# Tuning a nanobody against an LprI-like domain

The target was a lysozyme inhibitor LprI-like N-terminal domain-containing protein from Paracoccaceae, or possibly one domain of it: MMRYPLLALLLLSAPLAAQEASVEPGAVEACFDATARGEGTPDCVGNAASACSSAQEQPDTTFAISQCMMAETNDWDSLLNREYQKTRDAFSDQPGLADALLTAQRAWIAFRDADCTLAYDRYGDGSMRVISAADCRMRHTAQRTFQLRDLQGF

The starting nanobody was: EVQLLESGGGEVQPGGSLRLSCAASGFTIDQIVVSWYRQAPGKQREWVSHILFSGNTAYAESVKGRFTISRDNAKNTLYLQMSSLRAEDTAVYYCARPEDKPGIEDKVWGQGTLVTVKP

Predicted starting complex, target first:
């Protein structure tokens, strides 16, 4: 009984996942791996989203552009969480440092949310507000991923 | 007043090149999505390419590798560099930006410039 109701709920949710845009598997990780430590945020950020939107039925729409940016952001978020854990592990013998990392990460989340609210609001009721906010979240998430990796090294 | 003025169309042989320009006025070109569309005789208008305010670009599959969208923010001008032109590229080419309302689906259009690729 539990398997069928849970599978039915997942199947009801699967059409939403199948309707959501996705970026090319491995494209975001390729951008991340090709960028050396200390090089900052590379120009390949946003490329997976652009490839995704160009493949949509109506590429030049708010839906296609913003959904593809959200899809790239989801992949950056996965990498961010991985790199955060690596950085915590690298700091594990320095308890004050791991606490500072957590504090910094919470502050970053609050800043990202506020900054991307600003990106949305600066367009008022204009055509670009959804895309501006999605781009903001994508670039913040990618940038933080690289910053966390940089903290791991020499 | 928002205006988009295309130029650079003309006749060209297969394999030839053209550069289209779209002079924009009444708005700042790097603060918005700007796009190229085309309409062949008897066909629906189709998307060709766009450039996001971030600089990221996207292309229709039929033109990838042959067309390059760019902009010059100092001149407030959008460009489409077309290379390796084929007969099926014959169309009126339009530049476009979104209207000032939610979403980018509704466009403000230029008058268009004709590109003819001779057989």

The site combined several target helices with two loop stretches, Pro59 to Thr61 and Asp125 to Gly126. Target Asp60 was hydrogen-bonded to binder Ser35, Tyr37 and His50 and formed a salt bridge with binder Lys107. Target Ile65 and Met128 offered hydrophobic surface to the nanobody's binding loops, the CDRs.

Residues are numbered sequentially along each chain, not by an antibody scheme. All structures and binding effects described here were computed, and none was measured.

## Trial 1: Positions 31 and 98

The binder received glutamate in place of Gln31 in CDR1 and leucine in place of Pro98 in CDR3. Gln31 had hydrogen-bonded to target Arg122 and, through its backbone, to Tyr123; Pro98 had only grazed target Ser127.

Predicted binding was stronger, and both mutations were kept. Glu31 retained just the backbone bond, while Leu98 lay against target Thr62 and Met128. Binder Asp100 also gained contact with target Gly126 and Ser127. Better CDR3 seating was a plausible cause, although neither mutation was tested alone.

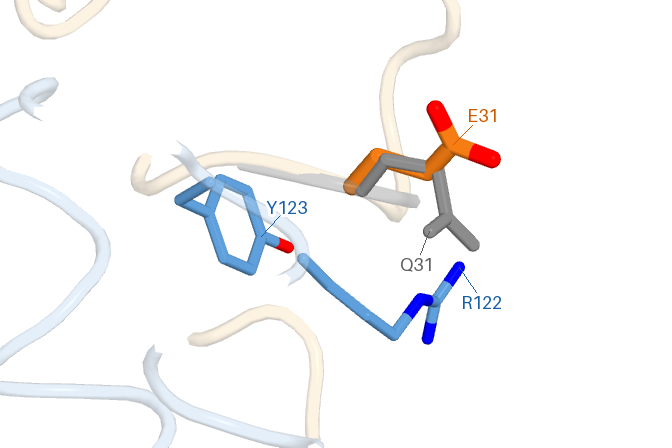
Glutamate (orange) in place of binder Gln31 (gray), with target Arg122 and Tyr123 in blue. Dashes in these pictures mark polar contacts in a single prediction; the text follows the consensus of the predictions, so the two can differ.

## Trial 2: Position 105

Aspartate went in place of Glu105, a CDR3 residue that had touched target Thr62 and hydrogen-bonded to its backbone and side chain.

This variant ranked better and became the best design so far. Asp105 kept those interactions and added contact with target Thr61, while the backbone of binder Ile104 bonded to target Ser127. The shorter acid may have drawn the loop closer.

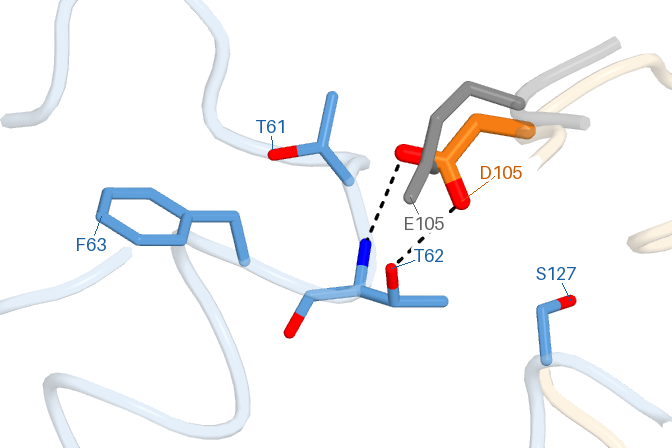
Aspartate in place of binder Glu105, with target Thr61, Thr62 and Ser127.

## Trial 3: Positions 35 and 101

Asparagine in place of Ser35 in CDR1 accompanied histidine in place of Lys101 in CDR3. The serine had hydrogen-bonded to target Asp60, and the lysine had skimmed target Asp125 to Ser127.

The pair ranked far worse and was dropped. The complex could not be modelled reliably, so no new contacts could be read. Crowding around target Asp60 was one possible explanation.

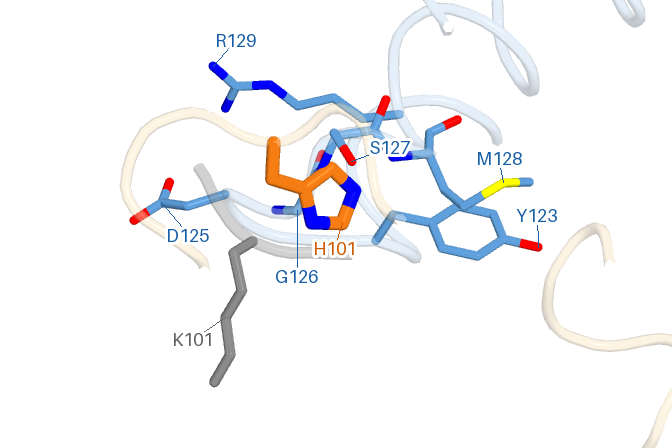
Histidine in place of binder Lys101, laid onto the earlier design's pose, with target Asp125, Gly126 and Ser127.

## Trial 4: Position 100

Serine was tried in place of Asp100 in CDR3. The aspartate had rested against target Gly126 and Met128 and hydrogen-bonded to the backbone of Ser127 and Met128.

The mutation was predicted to be harmful. Ser100 made only a backbone-to-backbone bond with target Ser127. The carboxylate probably anchored the target's backbone NH groups in a way that a short hydroxyl could not.

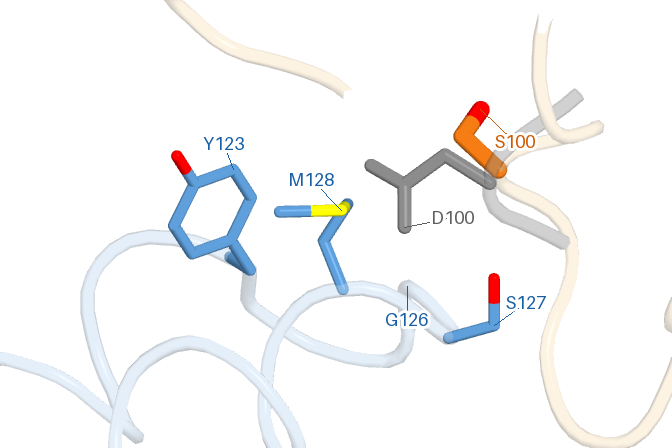
Serine in place of binder Asp100, with target Gly126, Ser127 and Met128.

## Trial 5: Positions 100 and 101

CDR3 took phenylalanine in place of Asp100 and glutamate in place of Lys101. The aspartate had held the target backbone at Ser127 and Met128, with the lysine lying loosely nearby.

Predicted binding was much weaker. Phe100 touched target Tyr123 and Met128, and Glu101 hardly reached target Ser127. Aromatic contact apparently did not make up for the lost hydrogen bonds, though the charge reversal at 101 may also have contributed.

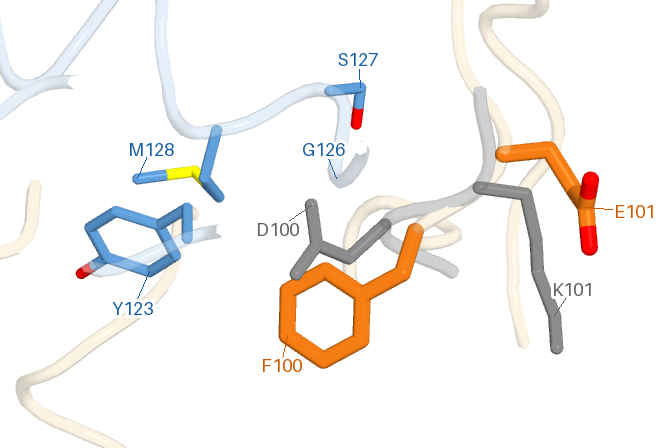
Phenylalanine and glutamate in place of binder Asp100 and Lys101, with target Tyr123, Ser127 and Met128.

## Trial 6: Positions 32 and 100

Threonine went in place of Ile32, a CDR1 contact of target Met128, and proline in place of Asp100, the partner of the target backbone there.

The variant was inferior by the score. Thr32 still met target Met128, but Pro100 only brushed target Gly126 and Ser127. The missing carboxylate was again a likely cause, with threonine's share unknown.

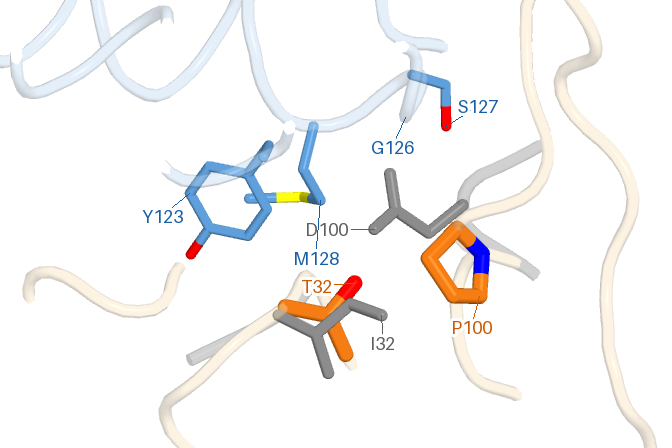
Proline and threonine in place of binder Asp100 and Ile32, with target Gly126, Ser127 and Met128.

## Trial 7: Positions 56 and 98

This trial put threonine in place of Asn56 in CDR2 and tryptophan in place of Leu98. Asn56 had touched target Gly46 and hydrogen-bonded to Asn47, Arg139 and the Val45 backbone. Leu98 had contacted target Thr62 and Met128.

The design was predicted to bind much more weakly. Thr56 kept only the bond to target Arg139. Trp98 reached more of the target, including Asp60, Ile65 and Ile131, but binder Val33 and His50 lost packing. Either the thinner polar network or the indole's bulk could have been responsible.

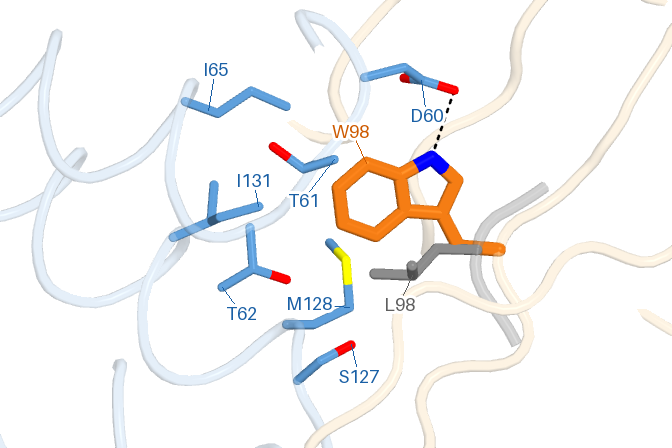
Tryptophan in place of binder Leu98, with target Asp60, Thr62, Ile65 and Met128.

## Trial 8: Position 31

Glycine was tried in place of Glu31, whose backbone had hydrogen-bonded to target Tyr123.

The mutation was predicted to be harmless but brought no gain, so Glu31 stayed. Gly31 made the same bond, suggesting that the side chain mattered little.

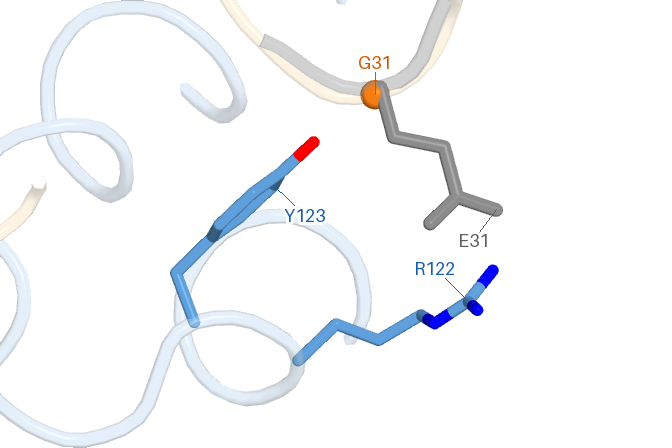
Glycine in place of binder Glu31, with target Arg122 and Tyr123.

## Trial 9: Position 98

Phenylalanine went in place of Leu98, which had sat against target Thr62 and Met128.

The variant ranked about the same, and leucine was retained. Phe98 added contact with target Asp60 and Thr61, while binder His50 and Phe53 each lost some packing. Gains and losses may have cancelled, but the model had room for an aromatic ring here.

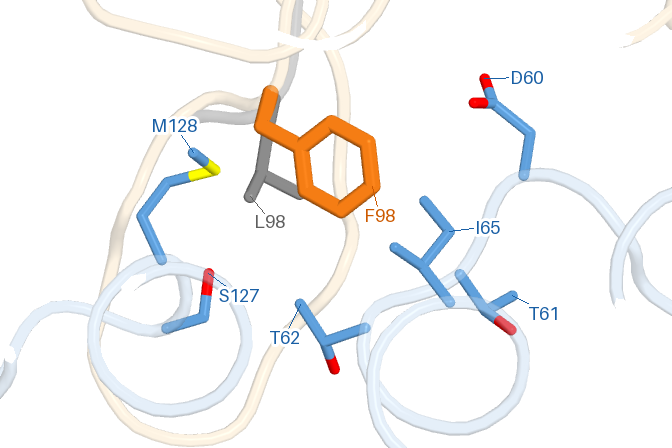
Phenylalanine in place of binder Leu98, with target Asp60, Thr61, Thr62 and Met128.

## Trial 10: Positions 56 and 102

Tyrosine in place of Asn56 came with histidine in place of Pro102 in CDR3. The asparagine had bonded to target Val45, Asn47 and Arg139, and the proline had leaned on target Asp125.

Together they were predicted to be very harmful. Tyr56 reached target Met69 and Met138 and still bonded to Arg139, but not to Val45 or Asn47. His102 hydrogen-bonded to target Asp125. As in trial 7, the loss of Asn56's network was a reasonable suspect, although a second mutation again prevented firm attribution.

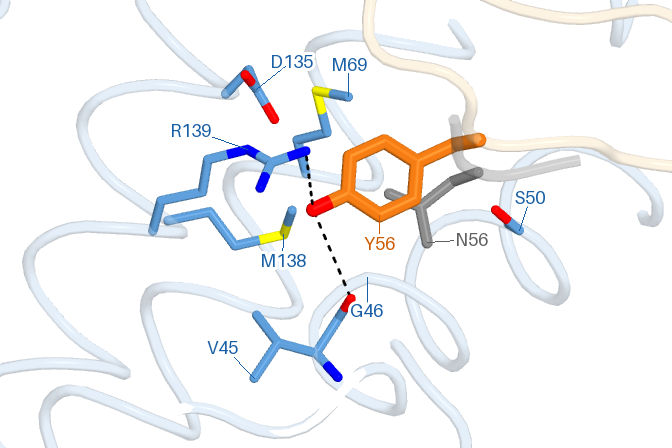
Tyrosine in place of binder Asn56, with target Val45, Gly46, Met69, Met138 and Arg139.

## Trial 11: Position 105

Phenylalanine was put in place of Asp105, which had touched target Thr61 and hydrogen-bonded to Thr62.

The result ranked far worse than the best design so far, and no trustworthy binding arrangement emerged. The bulky, nonpolar ring presumably could not satisfy the threonine's backbone and hydroxyl as aspartate and glutamate had.

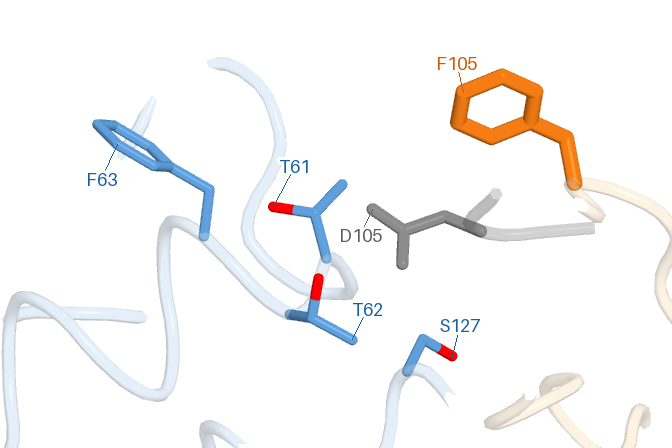
Phenylalanine in place of binder Asp105, laid onto the earlier design's pose, with target Thr61, Thr62 and Phe63.

## Trial 12: Position 31

Valine went in place of Glu31, which had engaged target Tyr123 through its main chain.

Predicted binding was essentially unchanged, and the mutation was not adopted. Like glycine, valine preserved the bond, again consistent with a contact that needed no particular side chain.

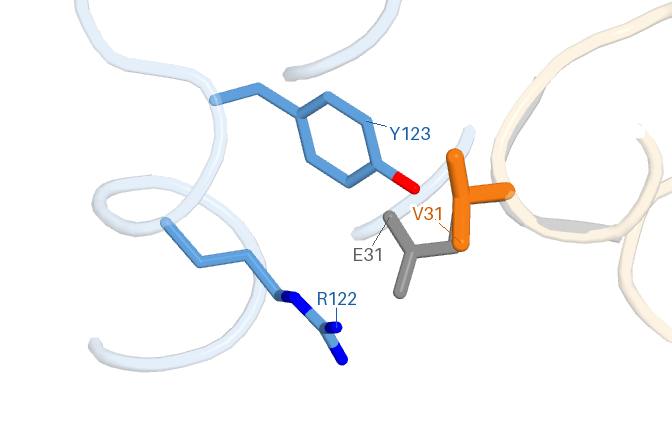
Valine in place of binder Glu31, with target Arg122 and Tyr123.

## Trial 13: Position 54

CDR2 received glutamate in place of binder Ser54, a hydrogen-bond partner of target Arg139.

The score was about level, so serine remained. Glu54 lay against target Arg139 without that bond and approached the negatively charged Asp135. Attraction to one may have offset repulsion from the other.

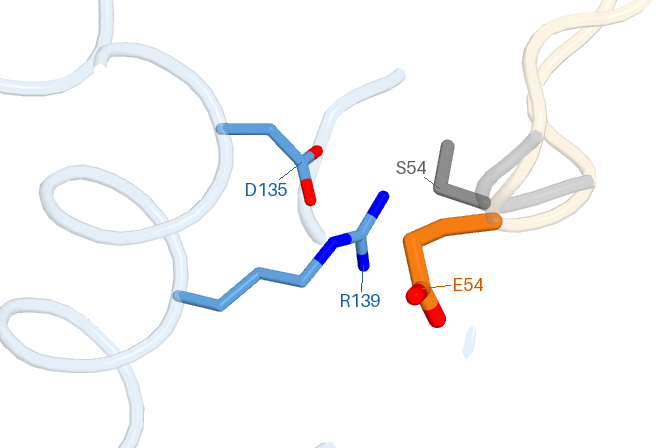
Glutamate in place of binder Ser54, with target Asp135 and Arg139.

## Trial 14: Position 32

Phenylalanine was tried in place of Ile32, which had rested on target Met128.

This variant was predicted to bind more weakly and was set aside. Phe32 kept that contact, but binder Leu98 lost touch with target Thr62, and a backbone bond to target Ser127 shifted from binder Ile104 to Glu99. The larger side chain may have nudged CDR3 out of position.

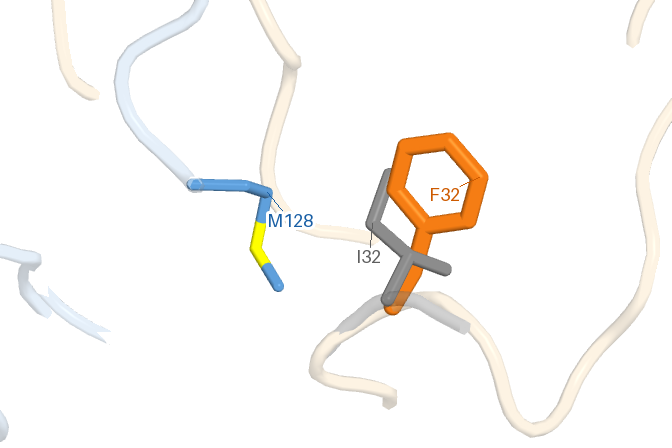
Phenylalanine in place of binder Ile32, with target Met128.

## Trial 15: Positions 54 and 104

The binder took glycine in place of Ser54 and serine in place of Ile104 in CDR3. The old serine had hydrogen-bonded to target Arg139, and the isoleucine's backbone to target Ser127.

The pair was superior by the score, and both mutations were kept. Gly54 scarcely contacted target Arg139, Ser104 preserved the backbone bond, and binder Lys101 gained backbone bonding to target Ser127. A smaller residue at 104 may have let CDR3 settle, but neither mutation was isolated.

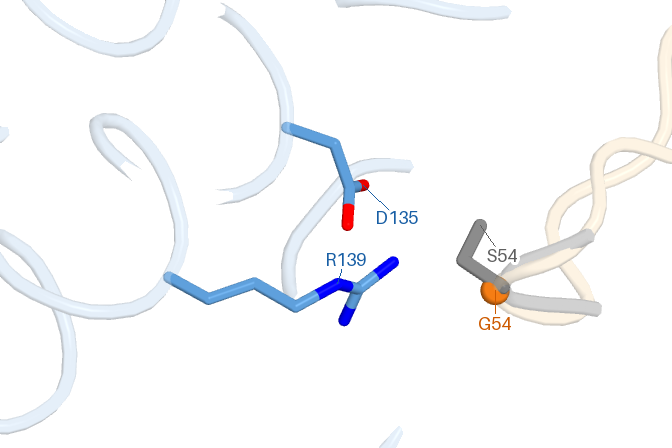
Glycine in place of binder Ser54, with target Asp135 and Arg139.

## What the predictions favored

The best design overall came from trial 15 and ranked far better than the start. It carried Glu31, Gly54, Leu98, Ser104 and Asp105, and its interface was modelled with confidence.

Its sequence was: EVQLLESGGGEVQPGGSLRLSCAASGFTIDEIVVSWYRQAPGKQREWVSHILFGGNTAYAESVKGRFTISRDNAKNTLYLQMSSLRAEDTAVYYCARLEDKPGSDDKVWGQGTLVTVKP

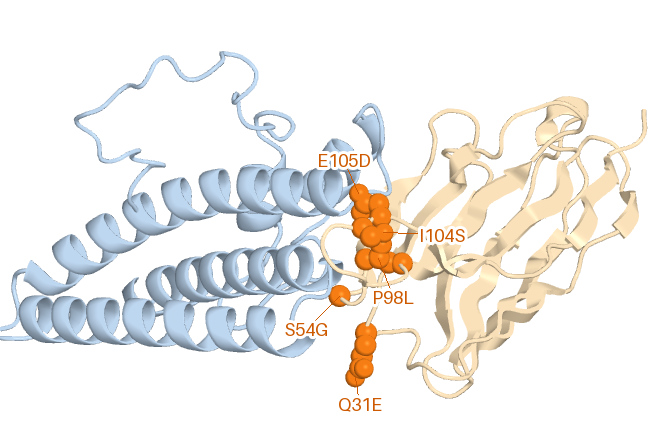
The final complex, with the target pale blue, the binder pale orange and the mutated side chains as orange spheres.

The predictions most clearly favored short acidic side chains that could hydrogen-bond to the target's backbone: binder Asp100 at target Ser127 and Met128, and binder Asp105 at target Thr62. The best design also kept binder Ser35, Tyr37, His50 and Lys107 around target Asp60, and binder Asn56 beside target Val45, Asn47 and Arg139. Of those five binder residues, only Ser35 and Asn56 were varied, always alongside another mutation.

Hydrophobic binder residues Ile32, Val33, Leu52, Phe53 and Leu98 covered the patch formed by target Ile65 and Met128, with phenylalanine serving about as well at 98. Positions 31 and 54 were tolerant, even though Glu31 formed a salt bridge with target Arg122 in the final model, and serine was sufficient at 104. The predictions argued against replacing Asp100, putting phenylalanine at 32 or 105 and, less certainly, disturbing Ser35 or Asn56.